Biochemist: Our target is a bacterial DNA alkylation repair enzyme, or possibly one domain of it: MREWAERDDLWLRRSAIISQLRHRERTNTQLLEDVIVPNLGDREFFVRKAIGWALRQYARTNPAWVRDVVTRHTDSMSGLSRREALKHL

The binder is a nanobody, numbered sequentially along its chain, which starts as: QVQLVESGGSLVQPGGSLRLSCAASGRTVSRLDIGWFRQAPGKEREFVAAIDASDGITNYADSAKGRFTLSRDNTKNTVYLQMNSLKPDDTAVYYCAADDVDDYDYYNGMLNYWGQGTQVTVSS

This is the structural model for those sequences.
């Protein structure tokens, strides 16, 4: 998934970002951040939605980590991604 | 439930203009992340343009930039795609799609509601 997060094909990048949607406590947070960070500056609508979605879902398990990620990347994260990530926090 | 109905598709000459409409019901367009996709025969569906409900920022595929403009009309609860400088490569079925920003859970977390499509044909 880390390799896919940096491919030219936005759908591969999206797949990498959402690859752990159902993992809950089994989420590899280093992997999750590693697939999100290269895409934070991306203007593609679906990439921004995927970032927000992955973080929103993981926030149900570890809200403190998600708040920390959003804070650490505030300058590079799109408003769409941030809104979705924090939707229920 | 959000329902989307596209209209305005027709036959146009190369270089012509066309405005597509996406009428929404069940939710105000200001509460929808909403966009346009297209699919030409034998090709995969591709992104054209979208608008973020929260800040009104629009995004365009490279094939649409400079030629297409997405706008909203809240009084008609409708989103428009103004298409200028049309080329034969723009021939496709155009779909409107949306997510309700207030939905708690998305099935796929992107766009859950789709219209039936409207045909655009660019031909001499």
């Amino acid at each position: 998934m880390r390799e896919w997060a940096e491919r030219d094909d936005l759908w591969l990048r999206r797949s990498a970002i959402i690859s752990q949607l159902r993992h809950r406590e089994r989420t590899n947070t280093q992997l999750l951040e590693d697939v999100i960070v290269p895409n934070l500056g991306d203007r593609e609508f679906f990439v921004r939605k995927a970032i927000g979605w992955a973080l929103r879902q993981y926030a149900r398990t570890n809200p403190a980590w998600v708040r920390d990620v959003v804070t650490r990347h505030t300058d590079s994260m799109s408003g769409l991604s941030r809104r979705e990530a924090l939707k229920h926090l | 439930q959000v329902q989307l109905v596209e209209s305005g598709g027709s036959l146009v000459q190369p270089g012509g203009s066309l405005r597509l409409s996406c009428a929404a019901s069940g939710r105000t367009v200001s509460r929808l992340d909403i966009g346009w996709f297209r699919q030409a025969p034998g090709k995969e569906r591709e992104f054209v343009a979208a608008i973020d409900a929260s800040d009104g920022i629009t995004n365009y595929a490279d094939s649409a930039k400079g030629r297409f403009t997405l706008s909203r009309d809240n009084t008609k609860n409708t989103v428009y795609l103004q298409m200028n400088s049309l080329k034969p490569d723009d021939t496709a079925v155009y779909y409107c799609a949306a997510d309700d920003v207030d939905d708690y859970d998305y099935y796929n977390g992107m766009l859950n509601y789709w219209g039936q499509g409207t045909q655009v044909t660019v031909s001499s």

Where does it sit?

Structural biologist: On a mostly helical surface. The target offers the positive side chains of Arg48, Lys49, Arg56, Arg83 and Lys87, alongside the hydrophobic Phe45, Phe46, Trp53 and Leu80. The binder meets them with all three CDR loops and the framework residues Phe37 and Phe47. Every structure and every effect on binding here is computed, not measured, and reflects how a structure prediction model rates the interface. Each variant is made from the running best and compared with it.

Biochemist: What does D102S do in CDR3?

Structural biologist: Predicted binding is weaker. The binder's Asp102 only grazes the target's Lys87, yet with serine there is no reliable pose. Losing a negative charge near lysine may matter, but so faint a contact explains little.

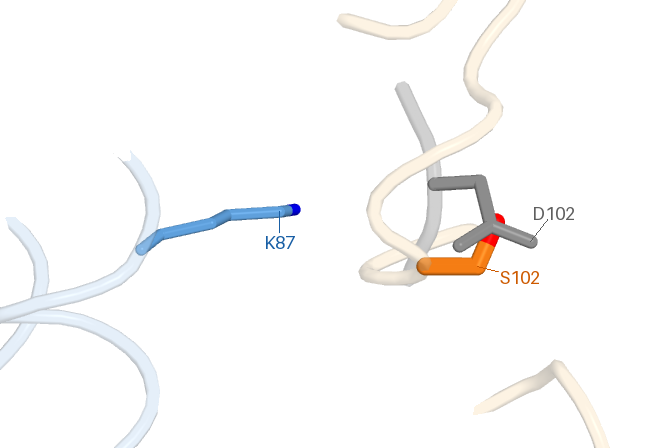
D102S is overlaid on the earlier pose near Lys87, with the old side chain gray, the new one orange and target residues blue. Here and below, any dashes link polar atoms that lie close in one sampled model; a bond that most other predictions lack is treated as absent in the text.

Biochemist: And L111F, later in that loop?

Structural biologist: It is inferior by the score. The binder's Leu111 rests against the target's Phe45. Phenylalanine is also hydrophobic, but the complex is no longer modelled with confidence, perhaps because a rigid ring fits that space poorly.

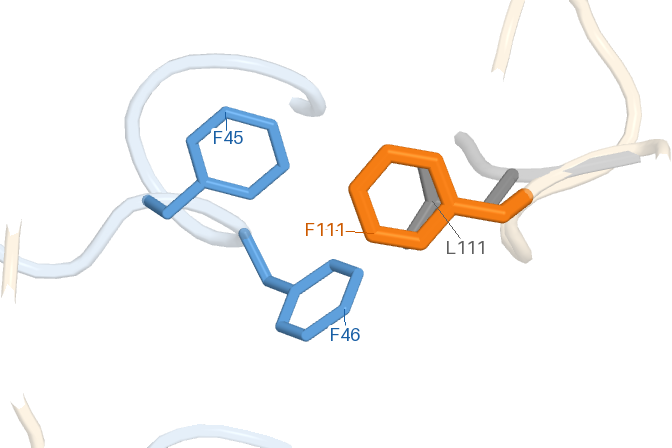
L111F is overlaid on the earlier pose beside the target's Phe45 and Phe46.

Biochemist: What about D52E in CDR2 together with D103S in CDR3?

Structural biologist: The pair gives weaker predicted binding. The binder's Asp52 lies against the target's Leu80 and forms a salt bridge with Arg83, while Asp103 hydrogen-bonds through its backbone to the target's Lys87. One swap lengthens an acid and the other removes one. The pose becomes uncertain, and neither can be singled out.

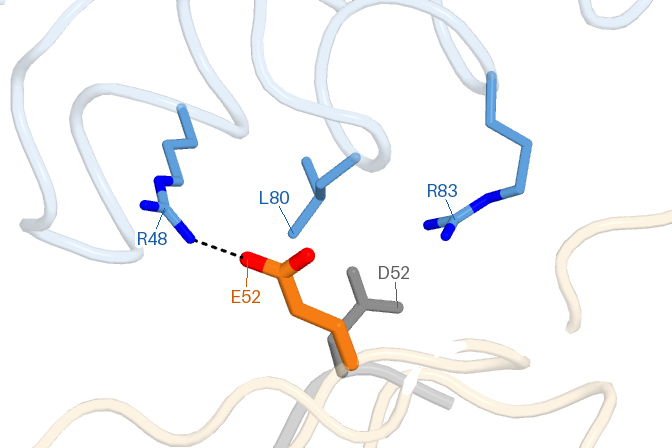
D52E is shown with the target's Arg48, Leu80 and Arg83.

Biochemist: Suppose the only swap is D103E.

Structural biologist: That variant is inferior by the score. Glutamate keeps the charge, and the bond to the target's Lys87 uses the binder's backbone, yet no dependable pose emerges. The shorter aspartate may help shape the loop, though the contacts don't show that.

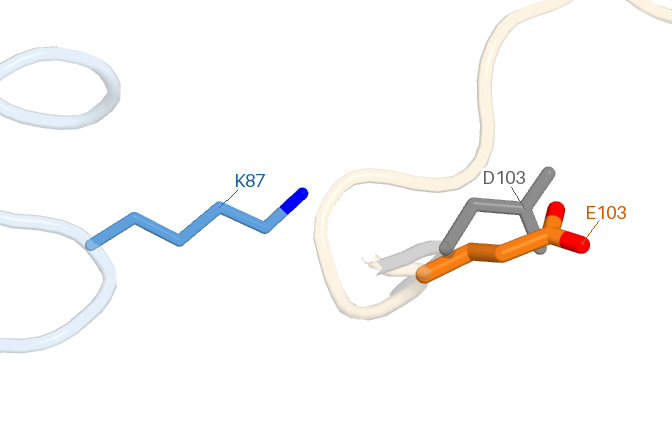
D103E is shown beside the target's Lys87.

Biochemist: How does I51P in CDR2 fare with Y104W in CDR3?

Structural biologist: Predicted binding comes out weaker. The binder's Ile51 has no consistent contact with the target, and Tyr104 leans on the target's His88. Proline could distort the backbone, or tryptophan could crowd the histidine. With both present and the placement unclear, either is possible.

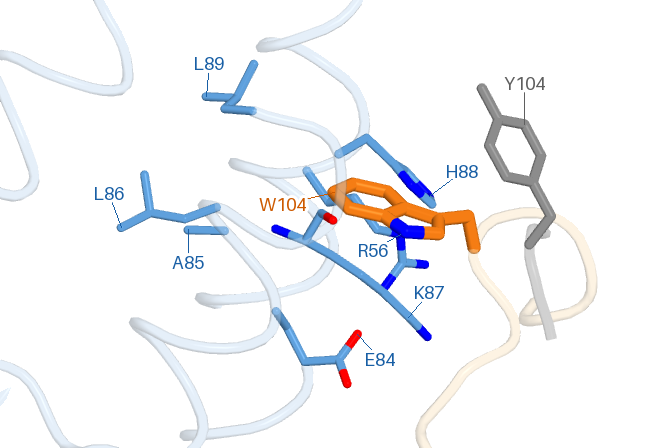
Y104W is overlaid on the earlier pose near the target's Arg56 and the stretch from Glu84 to Leu89.

Biochemist: Back at position 102, what does D102L give?

Structural biologist: Weaker predicted binding, without a trustworthy pose. Both polar serine and greasy leucine fall short of aspartate, which suggests that its charge near the target's Lys87, or its effect on the loop, is useful.

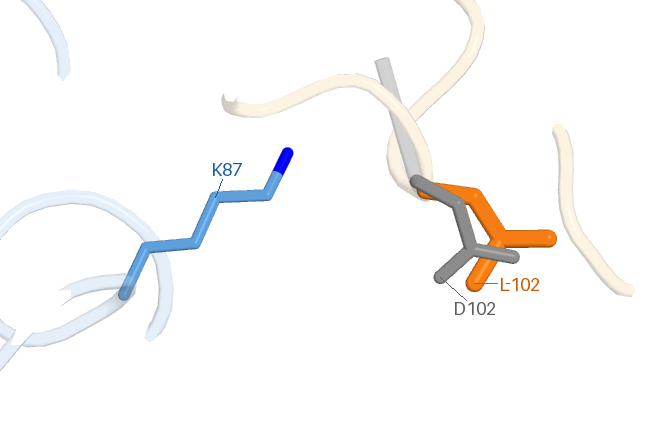
D102L is overlaid on the earlier pose beside the target's Lys87.

Biochemist: What happens with Y107D and L111Y, both in CDR3?

Structural biologist: By the score, the combination is inferior. The binder loses the ring of Tyr107, which brushes the target's Trp53, and gains a ring where Leu111 meets the target's Phe45. The pose is unresolved. L111F makes the second swap a suspect, but this variant doesn't isolate it.

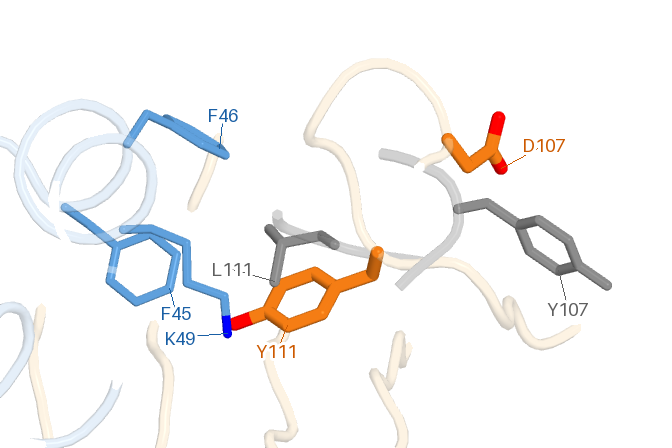
Y107D and L111Y are shown with the target's Phe45, Phe46 and Lys49.

Biochemist: And N108S, in the same loop?

Structural biologist: Predicted binding weakens. The binder's Asn108 just reaches the target's Trp53, and the shorter serine might not reach at all. That is a guess, since the variant has no reliable placement.

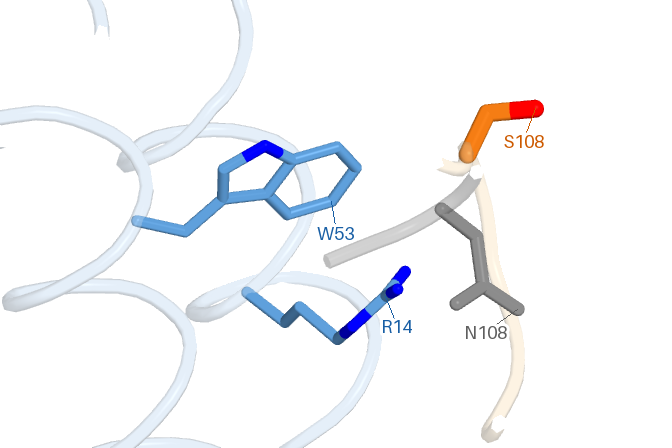
N108S is overlaid on the earlier pose near the target's Arg14 and Trp53.

Biochemist: How about L111I?

Structural biologist: It is inferior by the score, and its pose is uncertain. Isoleucine matches leucine in size but branches closer to the backbone. Together with the phenylalanine result, this suggests that leucine's shape matters beside the target's Phe45, beyond simply being hydrophobic.

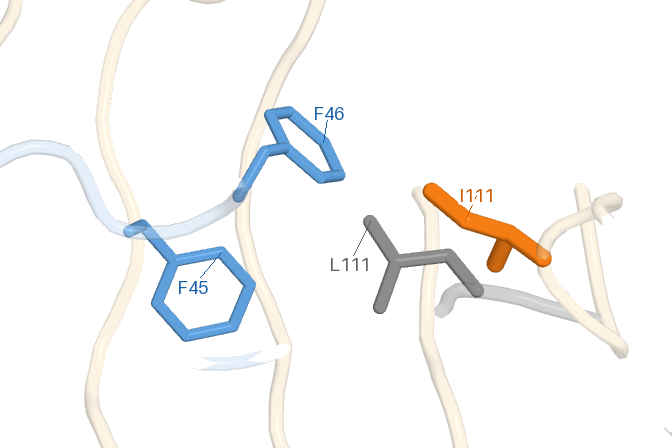
L111I is overlaid on the earlier pose beside the target's Phe45 and Phe46.

Biochemist: What comes of D33W in CDR1 plus N108Y?

Structural biologist: Weaker predicted binding. The binder's Asp33 touches the target's Phe45 and forms salt bridges with Lys49 and Arg83, despite lying near the like-charged Glu84. Tryptophan cannot make those bridges, and tyrosine adds bulk at 108 near the target's Trp53. No convincing pose remains, and either swap could be responsible.

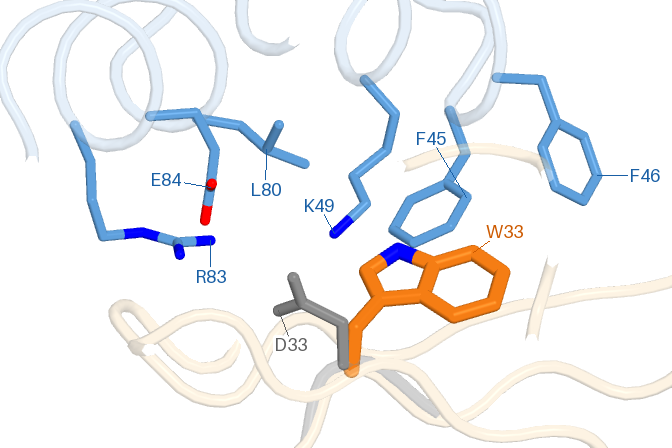
D33W is overlaid on the earlier pose among the target's Phe45, Phe46, Lys49, Leu80, Arg83 and Glu84.

Biochemist: What does N108D do?

Structural biologist: Predicted binding is far stronger, and this variant replaces the starting design as the running best. Asp108 packs against the target's Trp53, which asparagine only grazed. CDR2 also engages more closely: the binder's Asp52 meets the target's Phe45, and Asp55 gains a salt bridge with Arg48 and contact with Ser78. Aspartate is about the size of asparagine, so I infer that its charge suits this positive surface, although it makes no salt bridge itself.

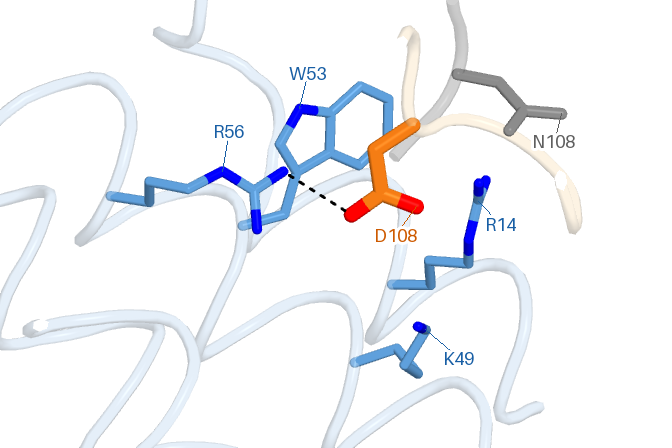
N108D is shown with the target's Arg14, Lys49, Trp53 and Arg56.

Biochemist: With Asp108 in place, what about Y106D in CDR3?

Structural biologist: It is superior by the score and becomes the running best. In the previous best, Tyr106 lies against the target's Arg56 and hydrogen-bonds to Lys87. Aspartate forms salt bridges with both, stays against Arg56, and adds packing and a hydrogen bond with His88. The binder's Tyr107 now settles on the target's Lys49 and Trp53, with a backbone hydrogen bond to Arg56.

There is a cost: the binder's Val101 loses its backbone bond to Lys87, and Tyr104 loses its packing and backbone bond to His88. Placing an acid between two positive side chains seems to outweigh that.

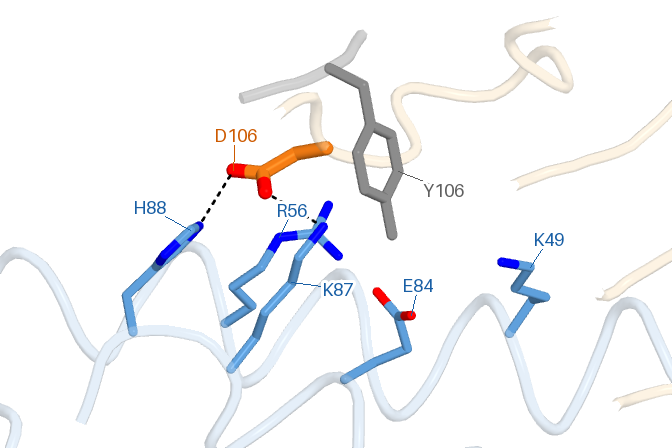
Y106D is shown with the target's Lys49, Arg56, Glu84, Lys87 and His88.

Biochemist: How does I57E in CDR2 do alongside D108W?

Structural biologist: That variant is far inferior by the score, with no dependable pose. The binder's Ile57 packs against the target's Arg43 and Arg48, while Asp108 now only skims Trp53. The swaps remove a hydrophobic contact and trade a helpful acid for a bulky ring, but this pairing cannot separate their effects.

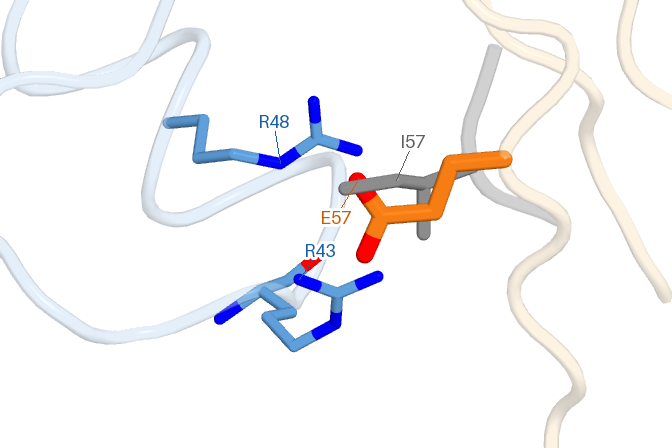
I57E is overlaid on the earlier pose beside the target's Arg43 and Arg48.

Biochemist: And Y104D with D105R, neighbors in CDR3?

Structural biologist: Predicted binding is stronger, so both carry forward in the running best. Tyr104 has only glancing contact with the target's Lys87 and His88, and aspartate keeps just the touch on Lys87. Position 105 makes the same backbone hydrogen bond to Lys87 with either side chain. These contacts don't explain the gain, and neither swap can take the credit alone.

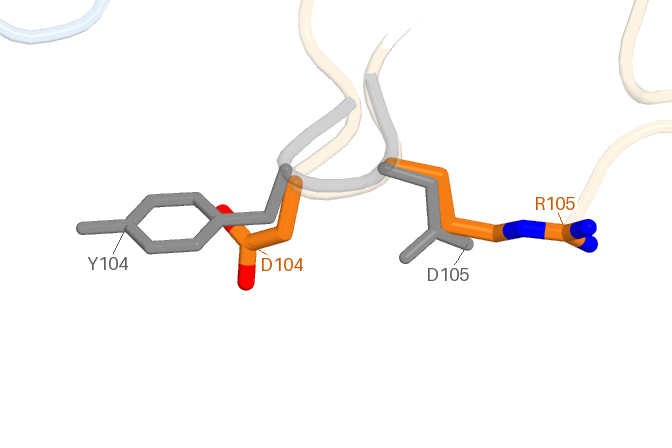
Y104D and D105R are shown with no target residue close enough to be drawn.

Biochemist: What about D33H with A53D in CDR2?

Structural biologist: Predicted binding is much weaker, and the pose becomes unreliable. The binder's Asp33 sits against the target's Phe45 and Lys49, bridging to Lys49 and Arg83, and histidine lacks the negative charge for that. Ala53 scarcely reaches Arg83, but aspartate there could add crowding. Both variants that replace Asp33 lose, though each carries a second swap.

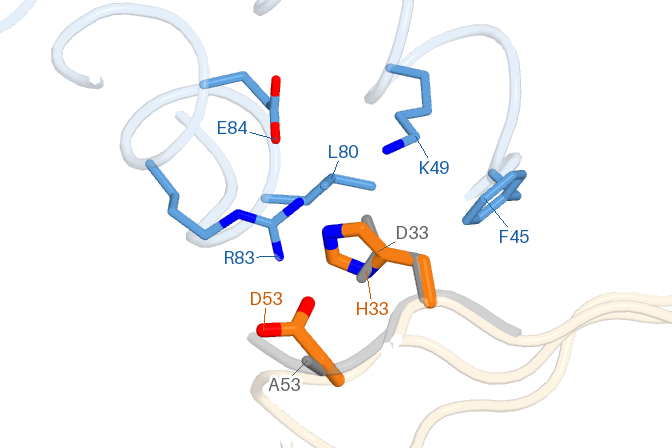
D33H and A53D are overlaid on the earlier pose near the target's Phe45, Lys49, Leu80, Arg83 and Glu84.

Biochemist: What does N59V do in CDR2?

Structural biologist: It is inferior by the score, and by a wide margin. The binder's Asn59 hydrogen-bonds to the target's Arg48 and to the backbone of Arg43 and Phe45. Valine preserves its packing on Glu44 and Phe45, but its side chain cannot make those bonds. Although the binder's Leu111 gains contact with Phe45, Arg105 loses its backbone bond to Lys87, and Asp106 loses its Arg56 packing and Lys87 salt bridge. The amide probably helps position the whole binder.

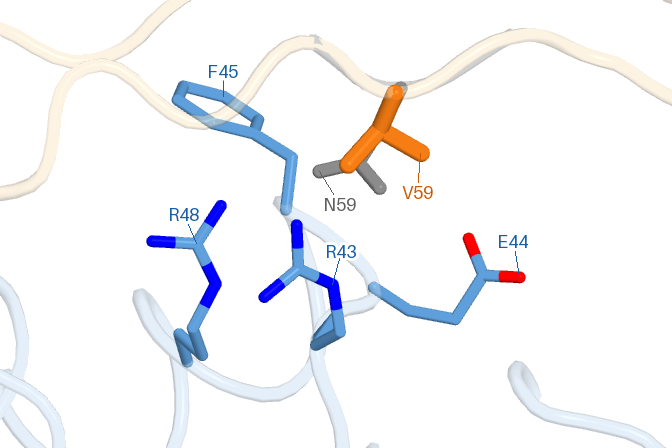
N59V is shown with the target's Arg43, Glu44, Phe45 and Arg48.

Biochemist: And I57E by itself?

Structural biologist: Predicted binding is far weaker, so this swap is harmful even without D108W. An acid might seem to suit the target's Arg43 and Arg48, but glutamate only brushes Arg43, whereas isoleucine packs on both. Arginine has a hydrocarbon stem, which isoleucine may be covering.

The binder also loses the Asp55 salt bridge to Arg48 and the packing of Asp33 on Lys49 and Asp52 on Phe45. New contacts from its Phe47 to Phe45, Val101 to Lys87 and Asp108 to Trp53 do not compensate.

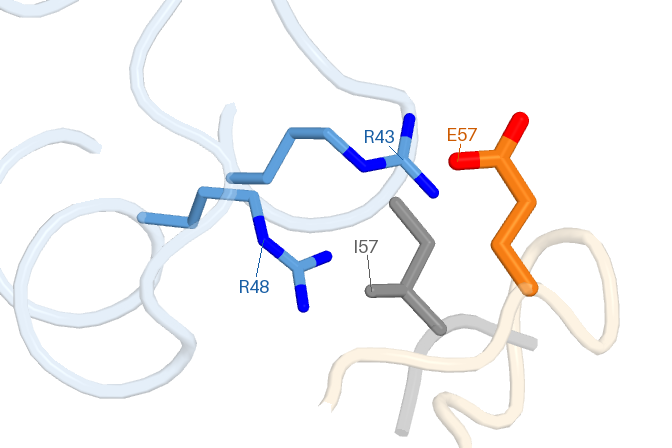
I57E is shown with the target's Arg43 and Arg48.

Biochemist: Which design is best overall?

Structural biologist: The one carrying Y104D, D105R, Y106D and N108D. Its interface is modelled with confidence, and its predicted binding is far stronger than at the start. Its sequence is: QVQLVESGGSLVQPGGSLRLSCAASGRTVSRLDIGWFRQAPGKEREFVAAIDASDGITNYADSAKGRFTLSRDNTKNTVYLQMNSLKPDDTAVYYCAADDVDDDRDYDGMLNYWGQGTQVTVSS

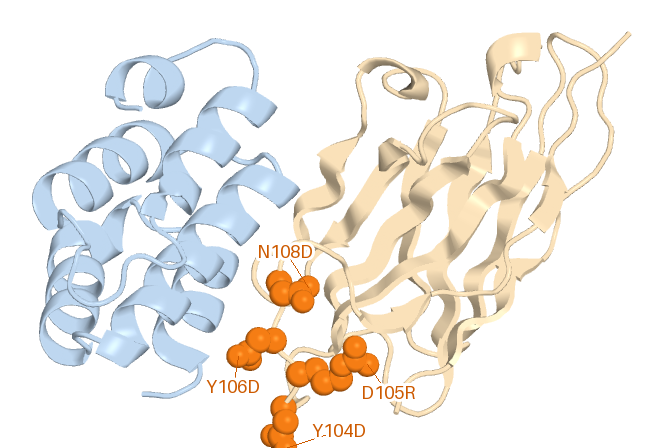
The final complex is shown with the target pale blue, the binder pale orange and the side chains that differ from the start as orange spheres.

Biochemist: So what does this target want from a binder?

Structural biologist: The predictions favor short acids placed against its positive residues. In the final design, the binder's Asp33 pairs with Lys49 and Arg83, Asp99 with Lys49, Asp52 and Asp55 with Arg48, and Asp106 with Arg56 and Lys87. Aspartate is also preferred at 102, 103 and 108, for less clear reasons.

Around those charges, the models favor packing and hydrogen bonds. The binder's Phe37 and Phe47 cover the target's Phe46, Ala50 meets Phe45, and Tyr107 lies on Lys49 and Trp53. Position 57 suits a hydrophobic side chain against the arginines, and 59 an amide that can bond to the target's backbone.

The predictions argue against removing those acids, lengthening Asp103, making 59 nonpolar, or replacing Leu111 with a ring or isoleucine. They also caution against adding an acid just because an arginine is near: at 57, isoleucine is the better predicted partner.